Biochemist: The target is a DUF4367 domain-containing protein from Bacteroidales.

Target sequence: MNMKNIICLISFILLGIGCQKQNPHNKIMFKCVIFPTGMNSETYLIKMFEYGQLEVSYGIKTSDSEDEYFNKIINKKKITLSEGDFKIIKVLNSKLSGLNSIQKDEVRKGGWEIFLMSNGKKYHFYYGEYSSTSLGLLIEQIIKISPIKLNLHSWS

Starting minibinder: SDYNPAEDDVGDNPDMTPGERAEARQLRKDIRLFLKHLDGYPAVEGDVAELREEFKKMSRVEELQALEQQVYAVIRKAQDAKNAAEAAQ

The predicted pose of the binder on its target:
């Protein structure tokens, strides 16, 4: 048995694996889940892909979670953003890296809650908070360009 | 307005490190993109014109960071004006 040949084979396999990981079109830049606080299970799931595709799903979830699983999907659309829209989204998302993760610090009776997962951080807040930061601006840009209208109205 | 990549260049200012120059170039690129985006919002046309005049004079990281925060406030104002106009329809 030649251990030198085994070590070379293992090294070649590891390099081959790295070279074969080449499907960046499925890589998610950020994921956003938007849902009403404490009542209806209506939920928007937004996935922004690294190569400029935006996917929005609308449906019913029975949990207040950031996971992607719906009990029922009512509508789902995927579009390719214009270069201008994608560039704005990328810059706003890149500015989030300077912010710490956000945990919701009060309970409200109504409104819409947001989980935004980006750059290994989670931002959990109410719609309308952080409105003049890159975080709030990103949310409003998503609403503007979404192929499914996000009807984010207050609950009282 | 026409994109000119030379305007992202902050020169070889001896008071700035290479890292500071690189950061300033990136900030200028980002701010220029935001200002171009705001050209689509008539409600803030005057605010954008003022920001562009300030932008022409800035090369340092600290002042460009402060300008970027002003740009965010103008983006918010533009979004609010559009939302208010749509709600009135």
């Amino acid at each position: 048995m030649n251990m030198k040949n085994i070590i070379c084979l293992i090294s070649f396999i590891l390099l081959g694996i790295g070279c074969q990981k080449q499907n960046p079109h499925n890589k998610i830049m950020f994921k956003c889940v938007i849902f009403p606080t404490g009542m209806n299970s209506e939920t928007y799931l937004i996935k922004m892909f690294e190569y400029g595709q935006l996917e929005v799903s609308y449906g019913i979830k029975t949990s207040d979670s950031e996971d992607e699983y719906f009990n029922k999907i009512i509508n789902k659309k995927k579009i390719t953003l214009s270069e201008g829209d994608f560039k704005i989204i990328k810059v706003l998302n890149s500015k989030l890296s300077g912010l710490n993760s956000i945990q919701k610090d009060e309970v409200r009776k109504g409104g819409w809650e947001i989980f935004l997962m980006s750059n290994g951080k989670k931002y959990h807040f109410y719609y309308g908070e952080y409105s003049s930061t890159s975080l709030g601006l990103l949310i409003e840009q998503i609403i503007k360009i979404s192929p499914i209208k996000l009807n984010l109205h207050s609950w009282s | 307005s026409d994109y000119n990549p030379a305007e992202d260049d902050v020169g070889d200012n001896p008071d700035m490190t290479p890292g500071e120059r690189a950061e300033a170039r990136q900030l200028r690129k980002d701010i220029r993109l935001f200002l171009k985006h705001l050209d689509g919002y008539p409600a803030v046309e005057g605010d954008v014109a003022e920001l562009r005049e300030e932008f022409k004079k800035m090369s340092r990281v600290e002042e460009l960071q402060a300008l970027e925060q002003q740009v965010y406030a103008v983006i918010r104002k533009a979004q609010d004006a559009k939302n208010a106009a749509e709600a009135a329809q």

Structural biologist: Every structure and outcome here is a model's prediction rather than an experimental finding.

Biochemist: The first step is Y72L, in the binder's third helix, where the tyrosine rests against target L137. What happens?

Structural biologist: It is computed to be strongly unfavorable. No reliable binding pose emerges, perhaps because leucine cannot fill the aromatic ring's space.

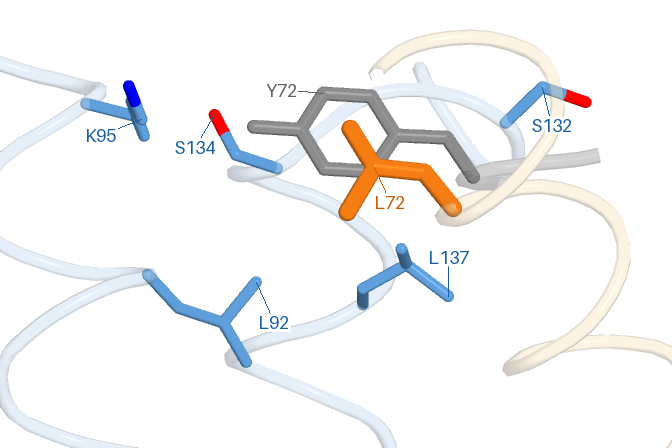
Y72L, with the old side chain gray, the new one orange, and target residues, including L92 and L137, blue. These views use one predicted model apiece and draw its polar contacts as dashes; the text counts only contacts that most of the models share.

Biochemist: Back on the starting design, what about E68W? This third-helix glutamate forms a salt bridge with target K95.

Structural biologist: We expect a weaker binder. Its placement is uncertain, plausibly because bulky, neutral tryptophan cannot replace the charge pair.

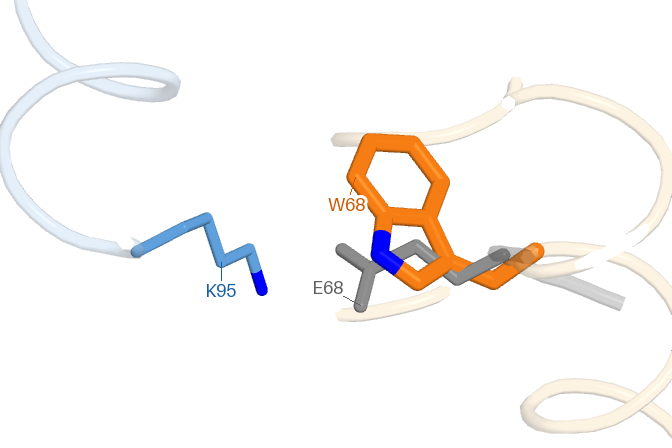
E68W beside target K95.

Biochemist: Next come L33F and Y41L together. First-helix L33 touches target K87 and I88, while loop residue Y41 hydrogen-bonds to target K144.

Structural biologist: The pair is computed to be very unfavorable, so the parent stays. Without a dependable pose, crowding by phenylalanine and loss of the tyrosine both remain possible causes.

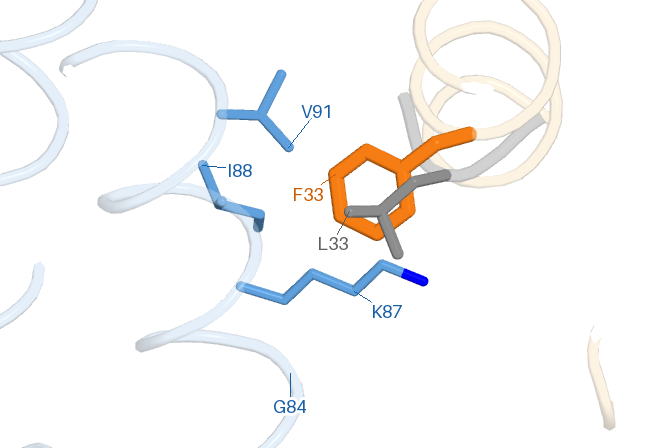
L33F near target K87, I88 and V91.

Biochemist: And A78G? That third-helix alanine makes no consistent target contact.

Structural biologist: This is expected to be a stronger binder and becomes the parent. Glycine makes no steady contact either, but binder H37 gains a hydrogen bond to target Q141. The effect seems indirect, perhaps a small adjustment of the helices.

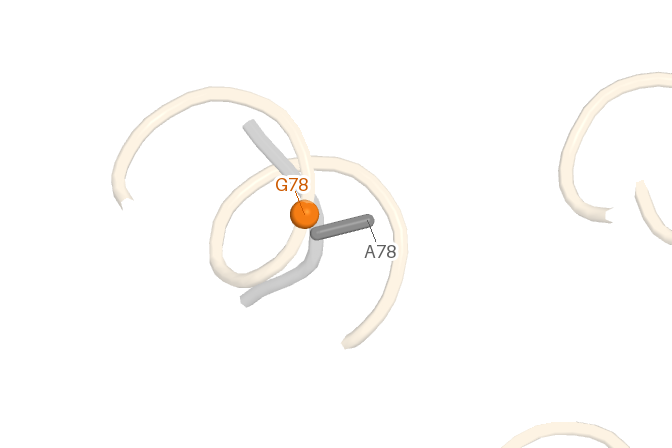
A78G, with no target residue close enough to draw.

Biochemist: What about H37G with R76E? First-helix H37 touches target I88 besides bonding to Q141. Third-helix R76 touches target S131 and forms a salt bridge with E140.

Structural biologist: The step is computed to be favorable, and both mutations carry forward. The pose shifts: G37 grazes target G84, K87 and I88, and E76 meets target L137. Binder Y41 now bonds to target D85 and touches I88, binder F34 reaches target K95, and binder Q79 leaves target E140. Less bulk may let the binder reseat, though neither mutation can be credited alone.

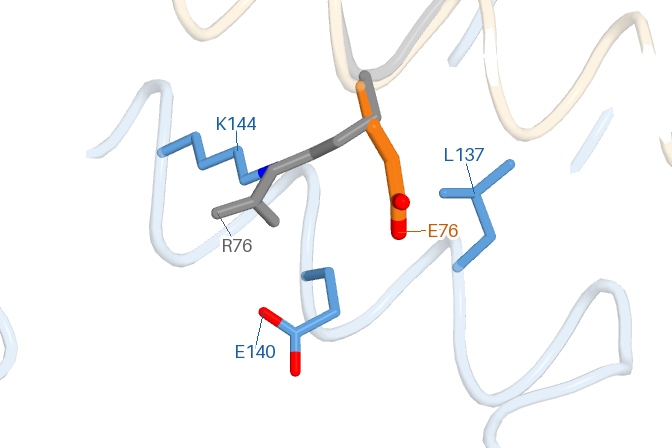
R76E near target L137, E140 and K144, with the old binder overlaid on the new pose.

Biochemist: How does D30P fare? This first-helix aspartate touches target V91 and pairs with K95's charge.

Structural biologist: A much weaker binder is expected, with no trustworthy pose. Proline removes the charge and probably distorts the helix too.

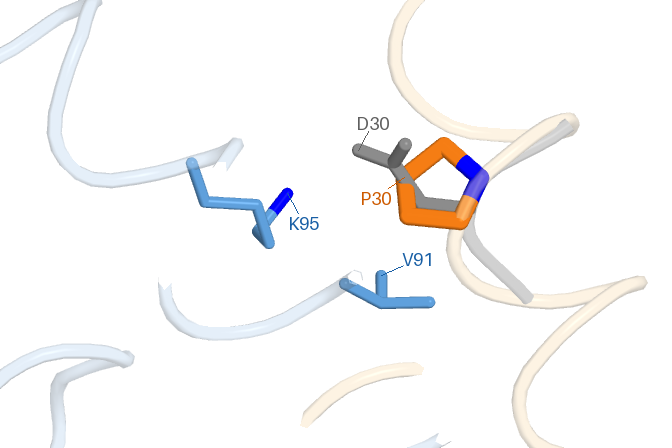
D30P near target V91 and K95, overlaid on the parent's pose.

Biochemist: And I75T, where the third-helix isoleucine lies against target I88 and Q141?

Structural biologist: That is computed to be highly unfavorable. The binder cannot be placed confidently; threonine is likely too small and polar beside target I88.

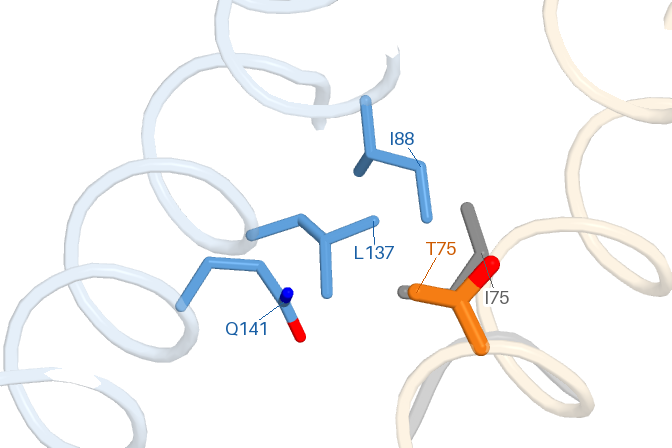
I75T among target I88, L137 and Q141, overlaid on the parent's pose.

Biochemist: The next step combines Q69I and Y72F in that helix. Q69 hydrogen-bonds to the backbone of target S132, and Y72 touches target L137.

Structural biologist: It is expected to bind far more weakly. F72 keeps the contact with target L137, but I69 has no steady partner, and binder I75 loses target Q141. The missing backbone bond may matter, as may the tyrosine hydroxyl.

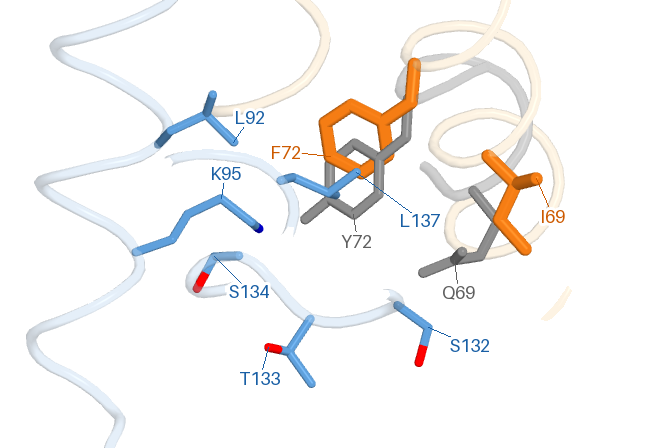
Q69I and Y72F near target S132, T133, S134 and L137.

Biochemist: What about L27A? This first-helix leucine only brushes target K95.

Structural biologist: It is computed to be markedly unfavorable. Alanine makes no steady contact, and binder Q69, I75 and E76 lose target S132, Q141 and L137, respectively. The leucine may help hold the binder's helices in position.

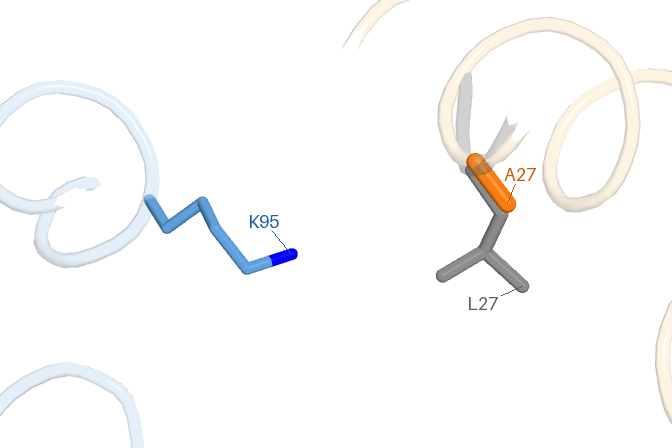
L27A near target K95.

Biochemist: And Y41M? In the parent, this loop tyrosine lies against target G84 and I88 and hydrogen-bonds to D85.

Structural biologist: We expect a far weaker binder. No convincing pose appears, presumably because methionine supplies neither the flat ring nor the hydroxyl.

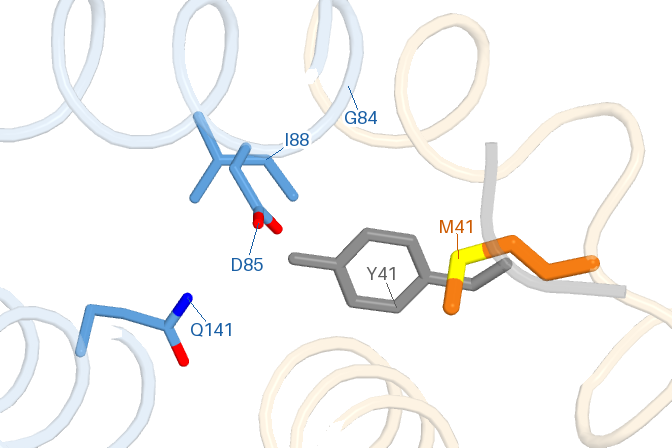
Y41M near target G84, D85 and I88, overlaid on the parent's pose.

Biochemist: Next are D30E and L38Q, in the first helix. D30 contacts target V91 and K95, and L38 touches target I88.

Structural biologist: Together they are computed to be strongly unfavorable, leaving the parent unchanged. The pose is uncertain. Glutamate keeps the charge but may reach too far, or polar glutamine may suit target I88 poorly.

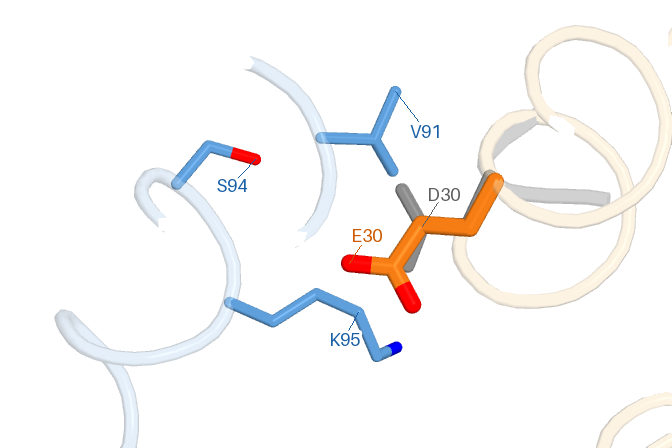
D30E near target V91, S94 and K95, overlaid on the parent's pose.

Biochemist: What does G40Y do? This glycine ends the first helix and has no regular target partner.

Structural biologist: A stronger binder is expected, and it becomes the parent. Y40 lies against target E83, G84 and K87. Binder Y72 gains target T133, while binder F34 loses target I88. The ring probably covers surface left open because target G84 has no side chain.

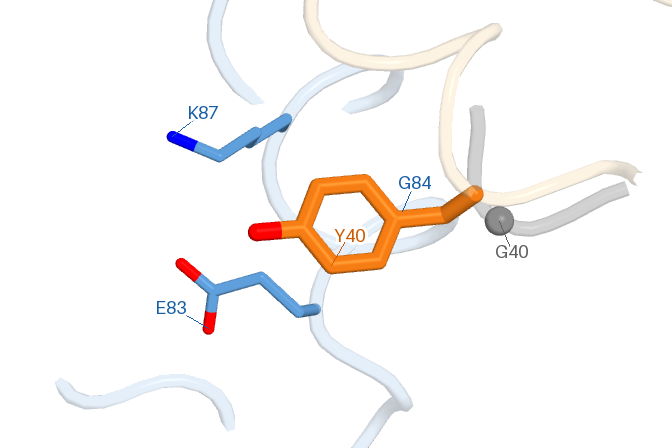
G40Y beside target E83, G84 and K87.

Biochemist: And E68Q, at the glutamate paired with target K95?

Structural biologist: It is computed to be very unfavorable. Q68 has no steady contact, and the binder adopts a different pose. Glutamine is similar in size but neutral, so this and E68W both suggest that the charge matters.

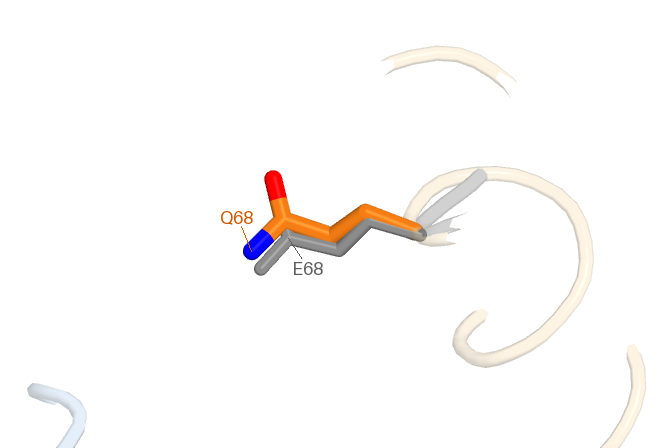
E68Q, with the old binder overlaid on the new pose and no target residue close enough to draw.

Biochemist: How about L33K with D80T? L33 now touches target V91, and third-helix D80 forms a salt bridge with target K144.

Structural biologist: This variant is expected to be a weaker binder. K33 still touches target V91, but T80 only skims target K144. Binder L38, Q69 and Y72 lose target I88, S132 and T133. Either the broken salt bridge or a new positive charge facing the lysine-bearing target helix could be responsible.

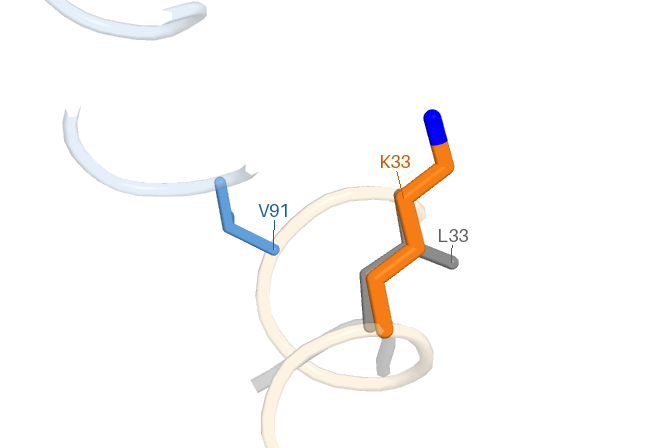
L33K beside target V91.

Biochemist: Then Q79T with K82H, in the third helix? Q79 hydrogen-bonds to target Q141 and touches K144. Binder K82 bonds to target S82 and pairs with D85's charge.

Structural biologist: The step is computed to be highly unfavorable. T79 keeps both partners, whereas H82 keeps neither, and binder Q69, Y72 and I75 lose target S132, T133 and L137. That points tentatively to the shorter, mostly neutral histidine, though the mutations are not separated.

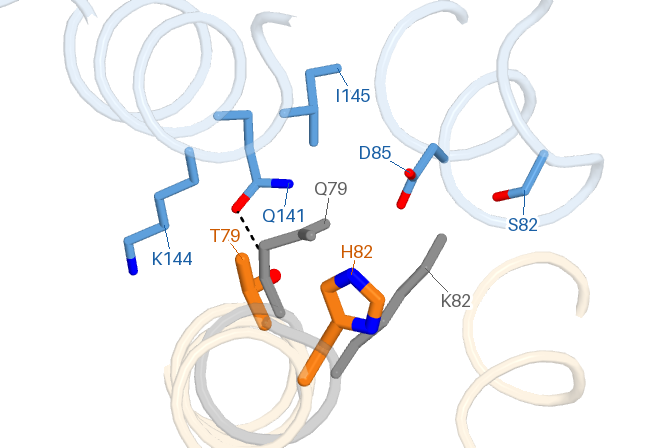
Q79T and K82H near target S82, D85, Q141 and K144.

Biochemist: What about Y41L with K82N? Both old side chains engage target D85.

Structural biologist: A much weaker binder is expected. It sits differently, with L41 grazing target K149 and N151, and N82 against target K149. Removing both partners of target D85 may release this end of the interface.

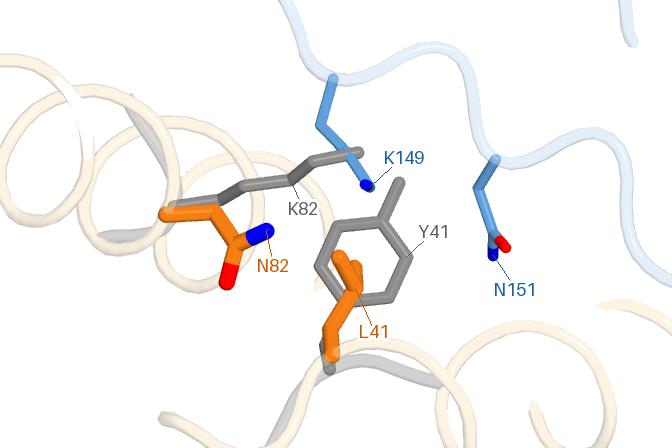
Y41L and K82N near target K149 and N151, with the old binder overlaid on the new pose.

Biochemist: And F34L? This first-helix ring contacts target V91, L92 and K95.

Structural biologist: It is computed to be unfavorable, so phenylalanine stays. L34 touches target I88 and V91. Binder Y72 gains target L92 but loses T133, and binder L38 and Q69 lose target I88 and S132. The smaller leucine seems to fill this hydrophobic patch less well.

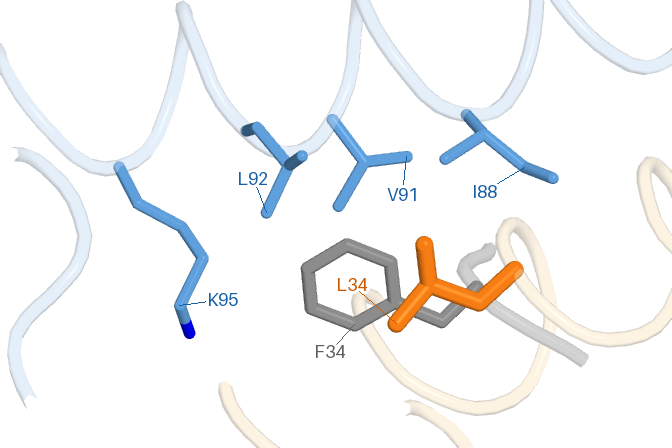
F34L among target I88, V91, L92 and K95.

Biochemist: Which design comes out best overall?

Structural biologist: The one carrying H37G, G40Y, R76E and A78G, expected to be a far stronger binder than the start.

Final sequence: SDYNPAEDDVGDNPDMTPGERAEARQLRKDIRLFLKGLDYYPAVEGDVAELREEFKKMSRVEELQALEQQVYAVIEKGQDAKNAAEAAQ

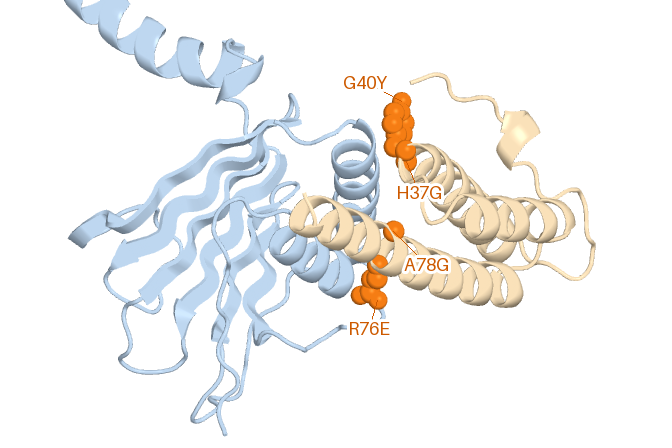
The final complex, with the target pale blue, the binder pale orange, and side chains that differ from the start as orange spheres.

Biochemist: So what does this target want from a binder?

Structural biologist: The predictions favor a hydrophobic center covering target I88, V91, L92 and L137, supplied by binder L33, F34, L38, Y72 and I75, with aromatic rings preferred over leucine at 34 and 72. They also favor tyrosines at binder positions 40 and 41, over target G84, with Y41 bonding to target D85.

Around that center, they favor complementary charges: binder D30 and E68 for target K95, binder D80 for target K144, and binder K82 for target D85. Binder Q69 and Q79 add hydrogen bonds. Support for binder positions 33, 38, 69, 79, 80 and 82 comes from contacts and paired mutations only, and G37 and E76 are likewise favored as a pair. Binder L27 and G78 appear to help indirectly.

The predictions argue against neutralizing the salt bridges, shrinking the central side chains or making them polar, replacing binder Y41, and putting proline at binder position 30.